Reading a nanobody interface through its mutants

The target is a transposase IS200-like domain-containing protein from a Chitinophagaceae bacterium: MPINLKYQAPLEEGKCYHIFNRAHSKLRLFDHDAQYARFLQKTEEYLTEYLDFYAYTLIPNHFHFFIKVREIDEKIYRPDYISVDHFITEQLRSLFISHTAWTNKKYEVHGGLFSRPFRSVEVEGLDYYKRMMFYIHWNHVHHGMSADIHDHKFSSYHDYLYDVPSMIIKDPVFDWFGGKYNFFEEHKNQKDNYLSFKYSME

The starting binder is a 117-residue nanobody: EVQLVESGGGLVQPGGSLRLSCVGSGRIFDIISVGWYRQAPGQEPEFLARISRYGYIEYADSVKGRFTISRDLAKSTVYLQMDYLKPEDTAVYYCNARLGRRFEEAWGQGTQVTVSS

This is the structural model for those sequences.
Amino acid sequence: MPINLKYQAPLEEGKCYHIFNRAHSKLRLFDHDAQYARFLQKTEEYLTEYLDFYAYTLIPNHFHFFIKVREIDEKIYRPDYISVDHFITEQLRSLFISHTAWTNKKYEVHGGLFSRPFRSVEVEGLDYYKRMMFYIHWNHVHHGMSADIHDHKFSSYHDYLYDVPSMIIKDPVFDWFGGKYNFFEEHKNQKDNYLSFKYSME
Amino acid sequence: EVQLVESGGGLVQPGGSLRLSCVGSGRIFDIISVGWYRQAPGQEPEFLARISRYGYIEYADSVKGRFTISRDLAKSTVYLQMDYLKPEDTAVYYCNARLGRRFEEAWGQGTQVTVSS
């Protein structure tokens, strides 16, 4: 069957991607702080050896990652996996399965939480990198969760702002903006622009 | 590398309390979570509690309600508050750090806790 490559871009070493998924109809991926915190812990356990994370946000009905695929020694995934794409896809699936199984057991519910396979979209070029940062960091405000970019603790904007220990790879991102000061100034100036970018990403 | 040092063990009467500390040094930014385990003579290590860098906390069923894990990031220290101690809690208590991308672990040398009437 043909695959819609717009939303299922193969994961290739050295390339950057927007990774996202959402809850099944009328369900939430996250209702409690423990779900957010555990999802981030499991993200580190399954993925950060293989992916550089530049941004994330977790909101009740969906999540967004902005990542770069690392160079991965073939000995890590062969012969059990046929490609880097296959290997990383299975690590992402393990994350989602772990979250679903734990959530169902912890809160005595059942059934799938995620409505579809995750989506991946290649992010190319510095302009797109910066717009993806803005999109992800303003996402919780766009969805009406909060009034300001800094109000959501399960957004990587918090990790950049407070310089806490984090899975986020910060130095390359600061270089994209010409420094840490410019990073924050440009983010603040983008409050109204995220709506137009959102339509292009959905 | 990462080094861990436990302290706060000792002798306590049943029903008493102790607070253990685990101080980390070295490459502490690589630590993704810190946990506590205990081992009595002739037994396998038993998981007790773990706290991740994003604040997820997990407890073993055997200690829920009596033990509390917490941290002070400024001091690079993780604590285990142990209340309502029983003779069965007598063991050497170890802290364990799980490290970032390589999923490596570091262990402290342990601190003795003895609960005796």

The site spans the target's helical surface from Ala34 to Glu45, nearby Trp102 and Asp159, and a loop around Pro165. The binder, numbered sequentially along its chain, meets it largely through CDR2. All structures and outcomes here are computed, so experiments might show something different. The baseline is always the best design so far.

Is the predicted effect of Tyr56→Phe on affinity positive, negative, or null? This CDR2 tyrosine lies against the target's Ala37 and Arg38 and hydrogen-bonds to Trp102. Positive, and the mutant becomes the baseline. Phenylalanine gives up the hydrogen bond but keeps the packing and adds target Ala34, suggesting that this patch favors a nonpolar ring.

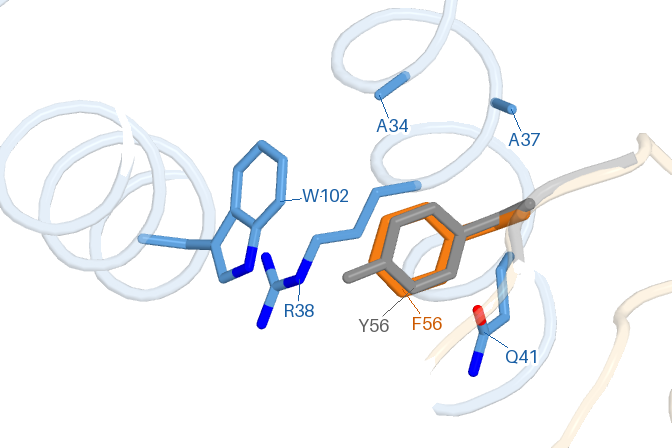
Tyr56→Phe, with the old side chain gray, the new one orange, and target residues including Ala34, Ala37 and Trp102 blue. The close-ups each come from a single predicted structure, whose polar contacts are dashed; only those that persist from model to model count as bonds in the text.

Is predicted binding diminished in the Phe29→Trp + Ser52→Ala mutant? Phe29, in CDR1, rests on target Pro165, and Ser52, in CDR2, on Gln41. No, it is enhanced, and both substitutions carry forward. Trp29 also reaches Val164, Ala52 stays against Gln41, and binder Tyr54 gains packing on target Asp159. A broader ring plausibly covers the nonpolar loop better, though either substitution could be responsible.

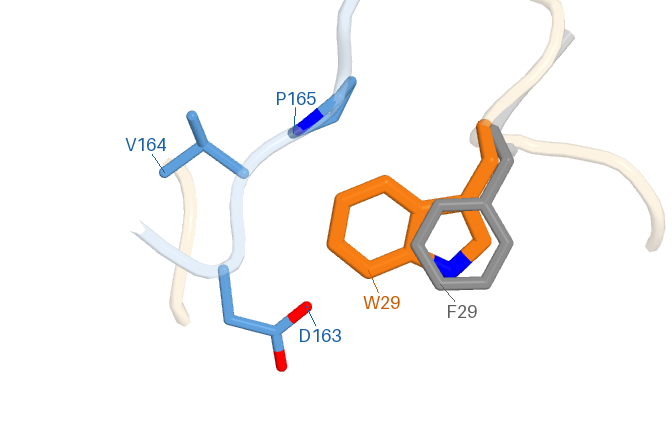
Phe29→Trp beside target Asp163, Val164 and Pro165.

What does Gly55→Pro do to modelled binding? This CDR2 glycine only grazes target Ala37. It impairs binding severely. Proline makes the same glancing contact, but neighboring Phe56 loses target Ala34. The loop may need a backbone shape that glycine allows and proline forbids.

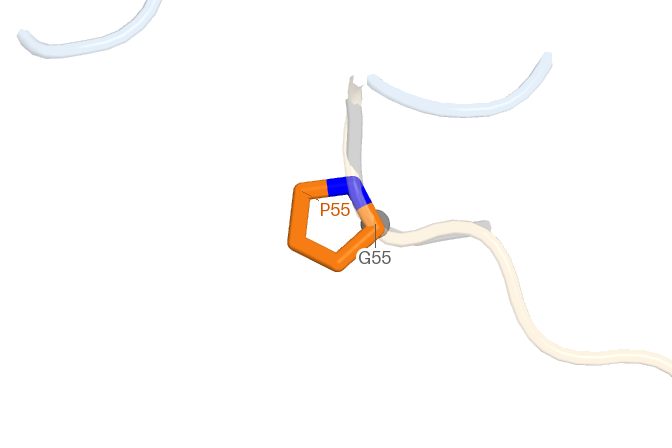
Gly55→Pro, with no target residue near enough to draw.

Is the Glu104→Gly mutant predicted to bind more tightly than the baseline? Glu104, in CDR3, has no lasting contact with the target. No, about as tightly, so the baseline stands. Glycine makes no steady contact either, consistent with a position outside the interface.

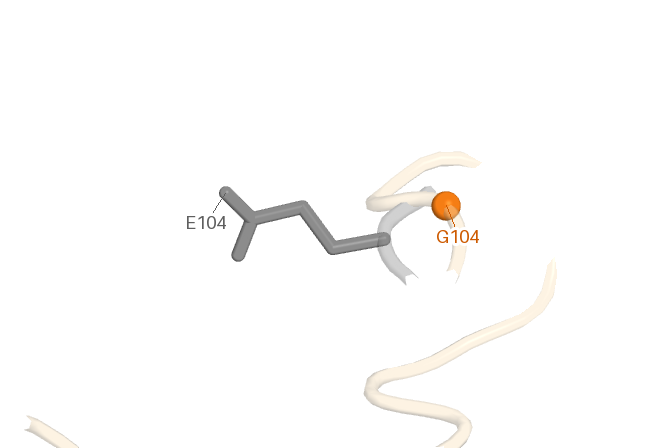
Glu104→Gly, with no target residue near enough to draw.

Does Ala52→Val + Tyr54→Leu affect modelled binding? Ala52 touches target Gln41. Tyr54, in CDR2, packs against Leu40, Glu44, Asp159 and Met167, and hydrogen-bonds to Asp159, Ser166 and the Met167 backbone. It seems to: binding weakens sharply, and no reliable binding arrangement emerges. Leucine cannot supply tyrosine's side-chain hydrogen bonds, and valine may crowd Gln41, but the two effects cannot be separated.

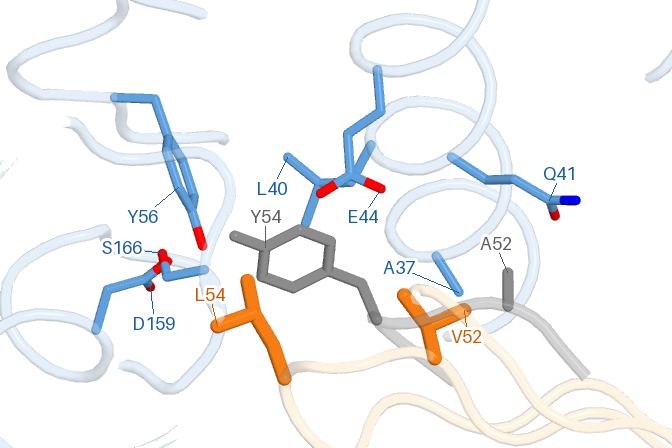
Tyr54→Leu + Ala52→Val amid target residues including Leu40, Gln41, Glu44 and Asp159.

Predicted gain, loss or no change from Phe56→Thr? The ring sits against target Ala34, Ala37, Arg38 and Trp102. A large loss, leaving the binder's placement uncertain. Threonine is probably too short to span this patch.

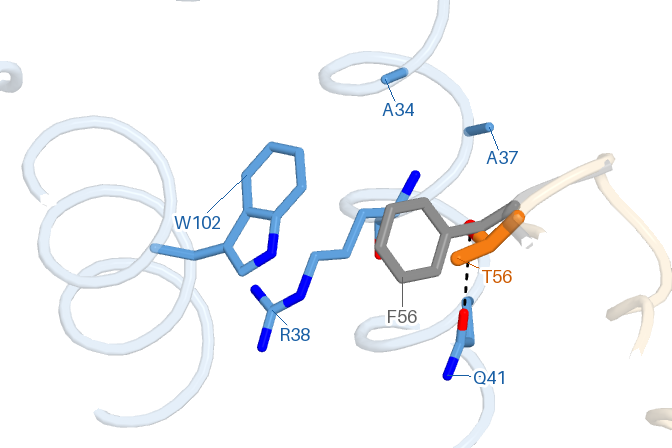
Phe56→Thr near target Ala34, Ala37, Arg38 and Trp102.

Is the computed effect of Trp29→Val + Phe56→Ser positive, negative, or null? Trp29 covers target Val164 and Pro165, while Phe56 covers the patch by Trp102. Strongly negative. Val29 makes no consistent contact, and Ser56 keeps only Ala37 while adding a hydrogen bond to Gln41. That bond seems poor compensation for losing both rings.

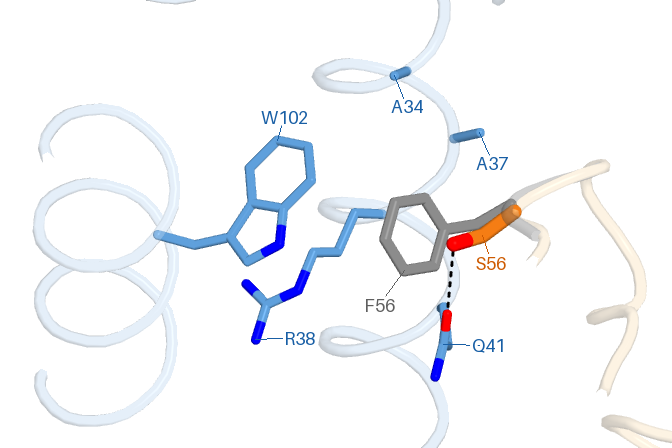
Phe56→Ser near target Ala37, Gln41 and Trp102.

Is predicted binding diminished by Arg101→Tyr + Arg102→Leu in CDR3? In the baseline, Arg101 has no stable partner and Arg102 hydrogen-bonds to target Tyr50. Yes, greatly. Tyr101 merely brushes Glu49, and Leu102 brushes Glu45. Bulky uncharged groups may suit this acidic edge poorly, though such faint contacts hardly explain the size of the drop.

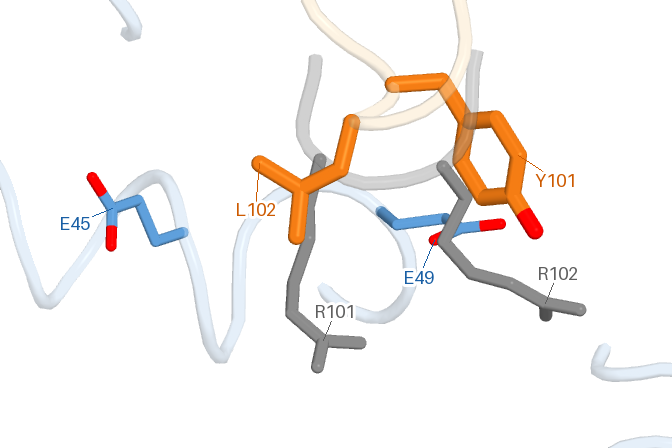
Arg101→Tyr + Arg102→Leu near target Glu45 and Glu49, with the old binder laid onto the new pose.

What does Phe56→Trp + Arg101→Lys do to modelled binding? Phe56 packs between the target helix and Trp102, while Arg101 holds nothing steadily. It impairs binding. Trp56 retains the ring's partners and adds Gln41, and Lys101 just skims Glu49. The contacts don't explain the decline, although the larger ring may fit less comfortably.

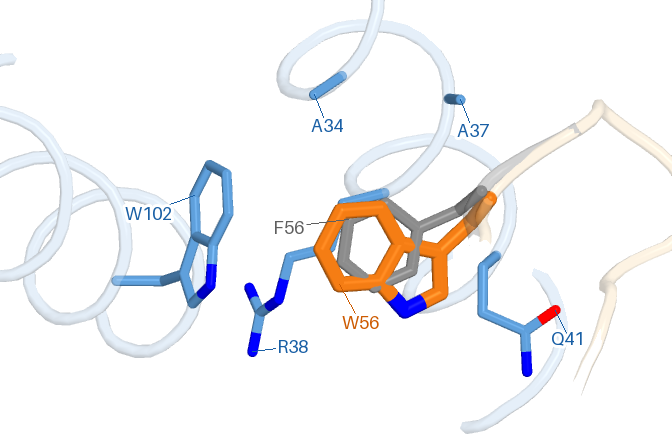
Phe56→Trp beside target Ala37, Arg38, Gln41 and Trp102.

Is the Tyr54→Trp mutant expected to bind more tightly than the baseline? Tyr54 links the target's Leu40 and Glu44 with Asp159, Ser166 and Met167. No, far less tightly, and the model cannot place it with confidence. Aromatic character alone appears insufficient, perhaps because tryptophan is wider and lacks the hydroxyl.

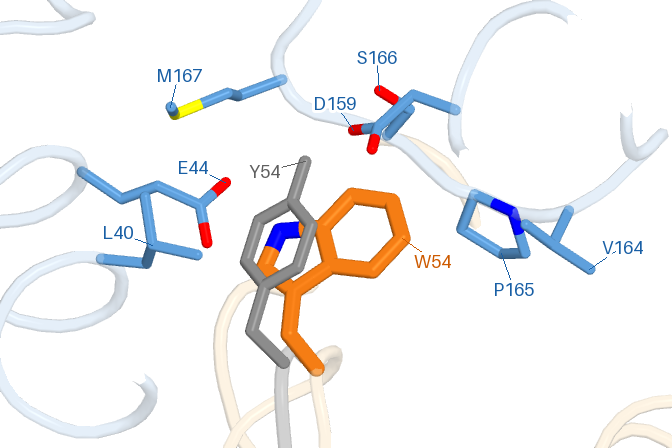
Tyr54→Trp laid onto the earlier design's pose, near target Leu40, Glu44, Asp159 and Met167.

Does Tyr54→Ile + Arg101→Val affect predicted binding? Tyr54 both packs and hydrogen-bonds around target Ser166 and Met167, whereas Arg101 has no firm contact. It seems to: binding falls steeply, with no dependable model of the complex. Losing the tyrosine's reach and hydroxyl is the likelier cause, though neither substitution is tested alone.

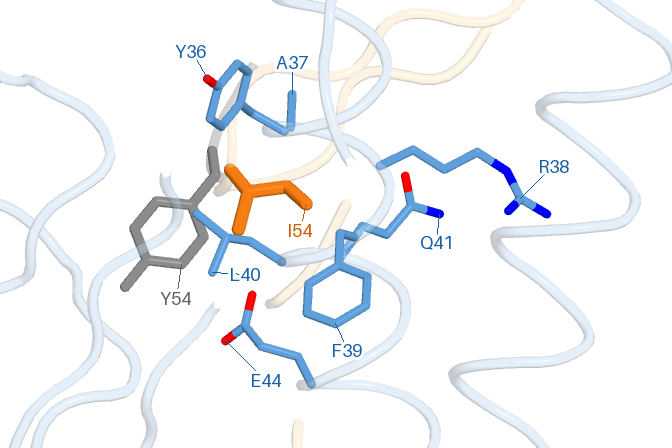
Tyr54→Ile laid onto the earlier design's pose, near target Ala37, Leu40, Gln41 and Glu44.

Computed gain, loss or no change from Phe56→Trp + Phe103→Trp? Phe56 contacts target Ala34, Ala37, Arg38 and Trp102, and Phe103, in CDR3, lightly touches Glu49. A large loss. Trp56 again adds Gln41, while Trp103 has no steady contact. Both mutants carrying Trp56 fare worse, which casts suspicion on its bulk without isolating it.

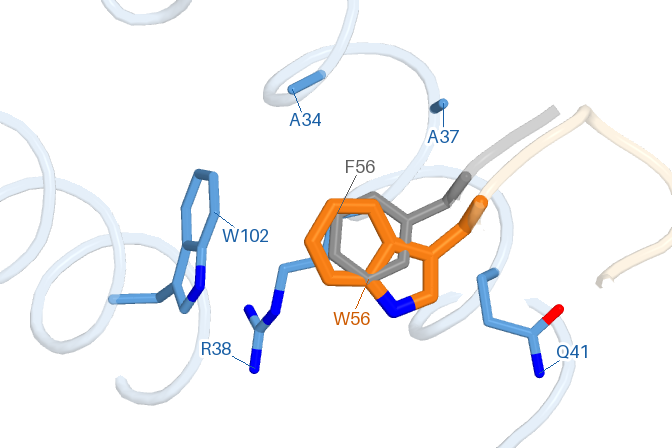
Phe56→Trp near target Ala34, Arg38, Gln41 and Trp102.

Is the predicted effect of Arg53→Lys + Tyr54→Phe positive, negative, or null? Arg53, in CDR2, forms a salt bridge with target Glu44, packs on Pro165 and Ser166, and hydrogen-bonds to the Ser166 backbone. Tyr54 bonds to Asp159, Ser166 and Met167. Very negative, with no trustworthy pose. Charge and ring both survive, so the missing guanidinium group, hydroxyl, or both probably matter.

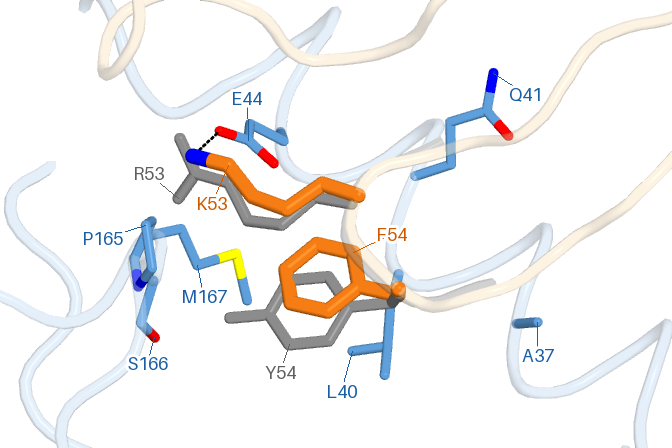
Tyr54→Phe + Arg53→Lys near target Glu44, Pro165, Ser166 and Met167.

Is modelled binding diminished in the Phe56→Val mutant? Phe56 spans target Ala34, Ala37, Arg38 and Trp102. Yes, drastically, and the binder finds no convincing position. Valine is nonpolar yet fares as threonine does, suggesting that this patch needs the reach of a flat ring as well.

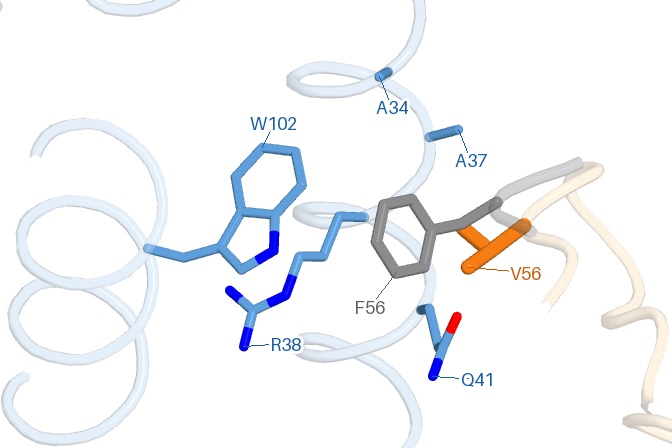
Phe56→Val near target Ala34, Ala37, Arg38 and Trp102.

What does Trp29→Ser + Tyr54→His do to predicted binding? Trp29 lies on target Val164 and Pro165, and Tyr54 reaches Asp159, Ser166 and Met167. It impairs binding badly, leaving the complex ill defined. Serine offers little packing surface, and histidine may be too short to reproduce tyrosine's hydrogen bonds. Either could account for the result.

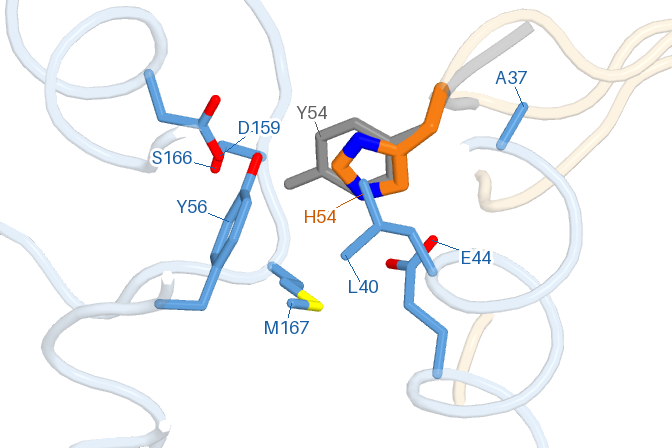
Tyr54→His near target Leu40, Glu44, Asp159 and Ser166.

Is the Arg102→Gly + Glu104→Gly mutant predicted to bind more tightly than the baseline? Binder Arg102 hydrogen-bonds to target Tyr50, while Glu104 has no regular partner. Yes, more tightly, and it becomes the baseline. Gly102 grazes Glu49, Gly104 stays out of contact, and Arg101 now packs on target Thr48. Arg53 and Tyr54 lose packing on Glu44 and Asp159, respectively, but keep their polar bonds. Since Glu104→Gly alone changes little, Arg102→Gly appears important, alone or in combination, perhaps by letting CDR3 settle differently.

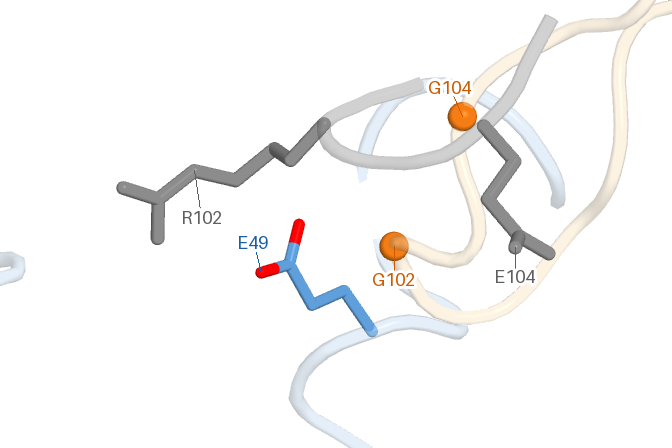
Arg102→Gly + Glu104→Gly near target Glu49, with the old binder laid onto the new pose.

Does Trp29→Phe + Ile32→Lys affect computed binding? Trp29 now covers target Asp163, Val164 and Pro165, and Ile32, also in CDR1, rests against Glu44. It seems to: binding weakens greatly. Phe29 misses Asp163, Lys32 packs on Glu44 without forming a salt bridge, and Arg101 loses Thr48. The smaller ring or a charge crowded near Arg53 could be to blame.

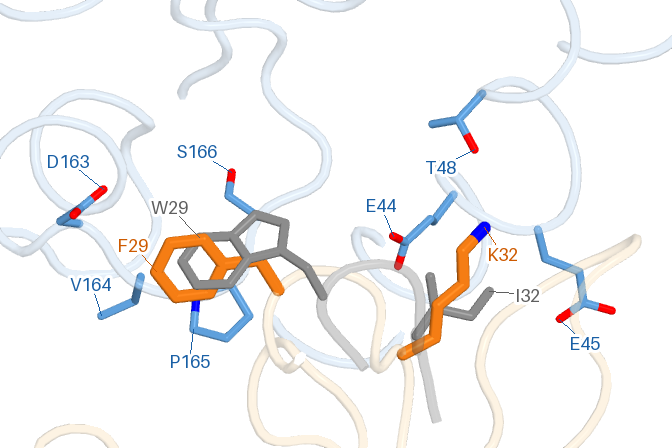
Trp29→Phe + Ile32→Lys near target Glu44, Asp163, Val164 and Pro165.

The best design carries Phe29→Trp + Ser52→Ala + Tyr56→Phe + Arg102→Gly + Glu104→Gly. It has a confidently modelled interface and is predicted to bind far better than the start: EVQLVESGGGLVQPGGSLRLSCVGSGRIWDIISVGWYRQAPGQEPEFLARIARYGFIEYADSVKGRFTISRDLAKSTVYLQMDYLKPEDTAVYYCNARLGRGFGEAWGQGTQVTVSS

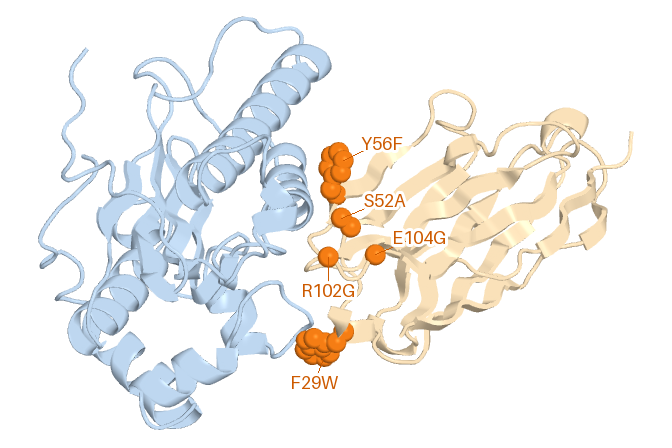
The final complex, with the target pale blue, the binder pale orange, and side chains that differ from the start as orange spheres.

The predictions favor an interface centered on CDR2. Binder position 54 wants tyrosine, packed against target Leu40, Glu44 and Met167 and hydrogen-bonded to Asp159, Ser166 and the Met167 backbone. Every mutant replacing it fares far worse, though only tryptophan is tested alone. Position 56 wants phenylalanine against target Ala34, Ala37, Arg38 and Trp102. Between them, glycine suits position 55.

Around that core, the favored design has Arg53 paired with target Glu44, a small Ala52 against Gln41, a nonpolar Ile32 on Glu44, and a broad Trp29 across Asp163 to Pro165, although none of these is tested singly. In CDR3, Arg98 forms a salt bridge with target Glu45 and Arg101 rests on Thr48, with glycines at 102 and 104. The predictions argue against replacing Tyr54, putting proline at 55 or short side chains at 56, and, less certainly, shrinking position 29 or enlarging 56 to tryptophan.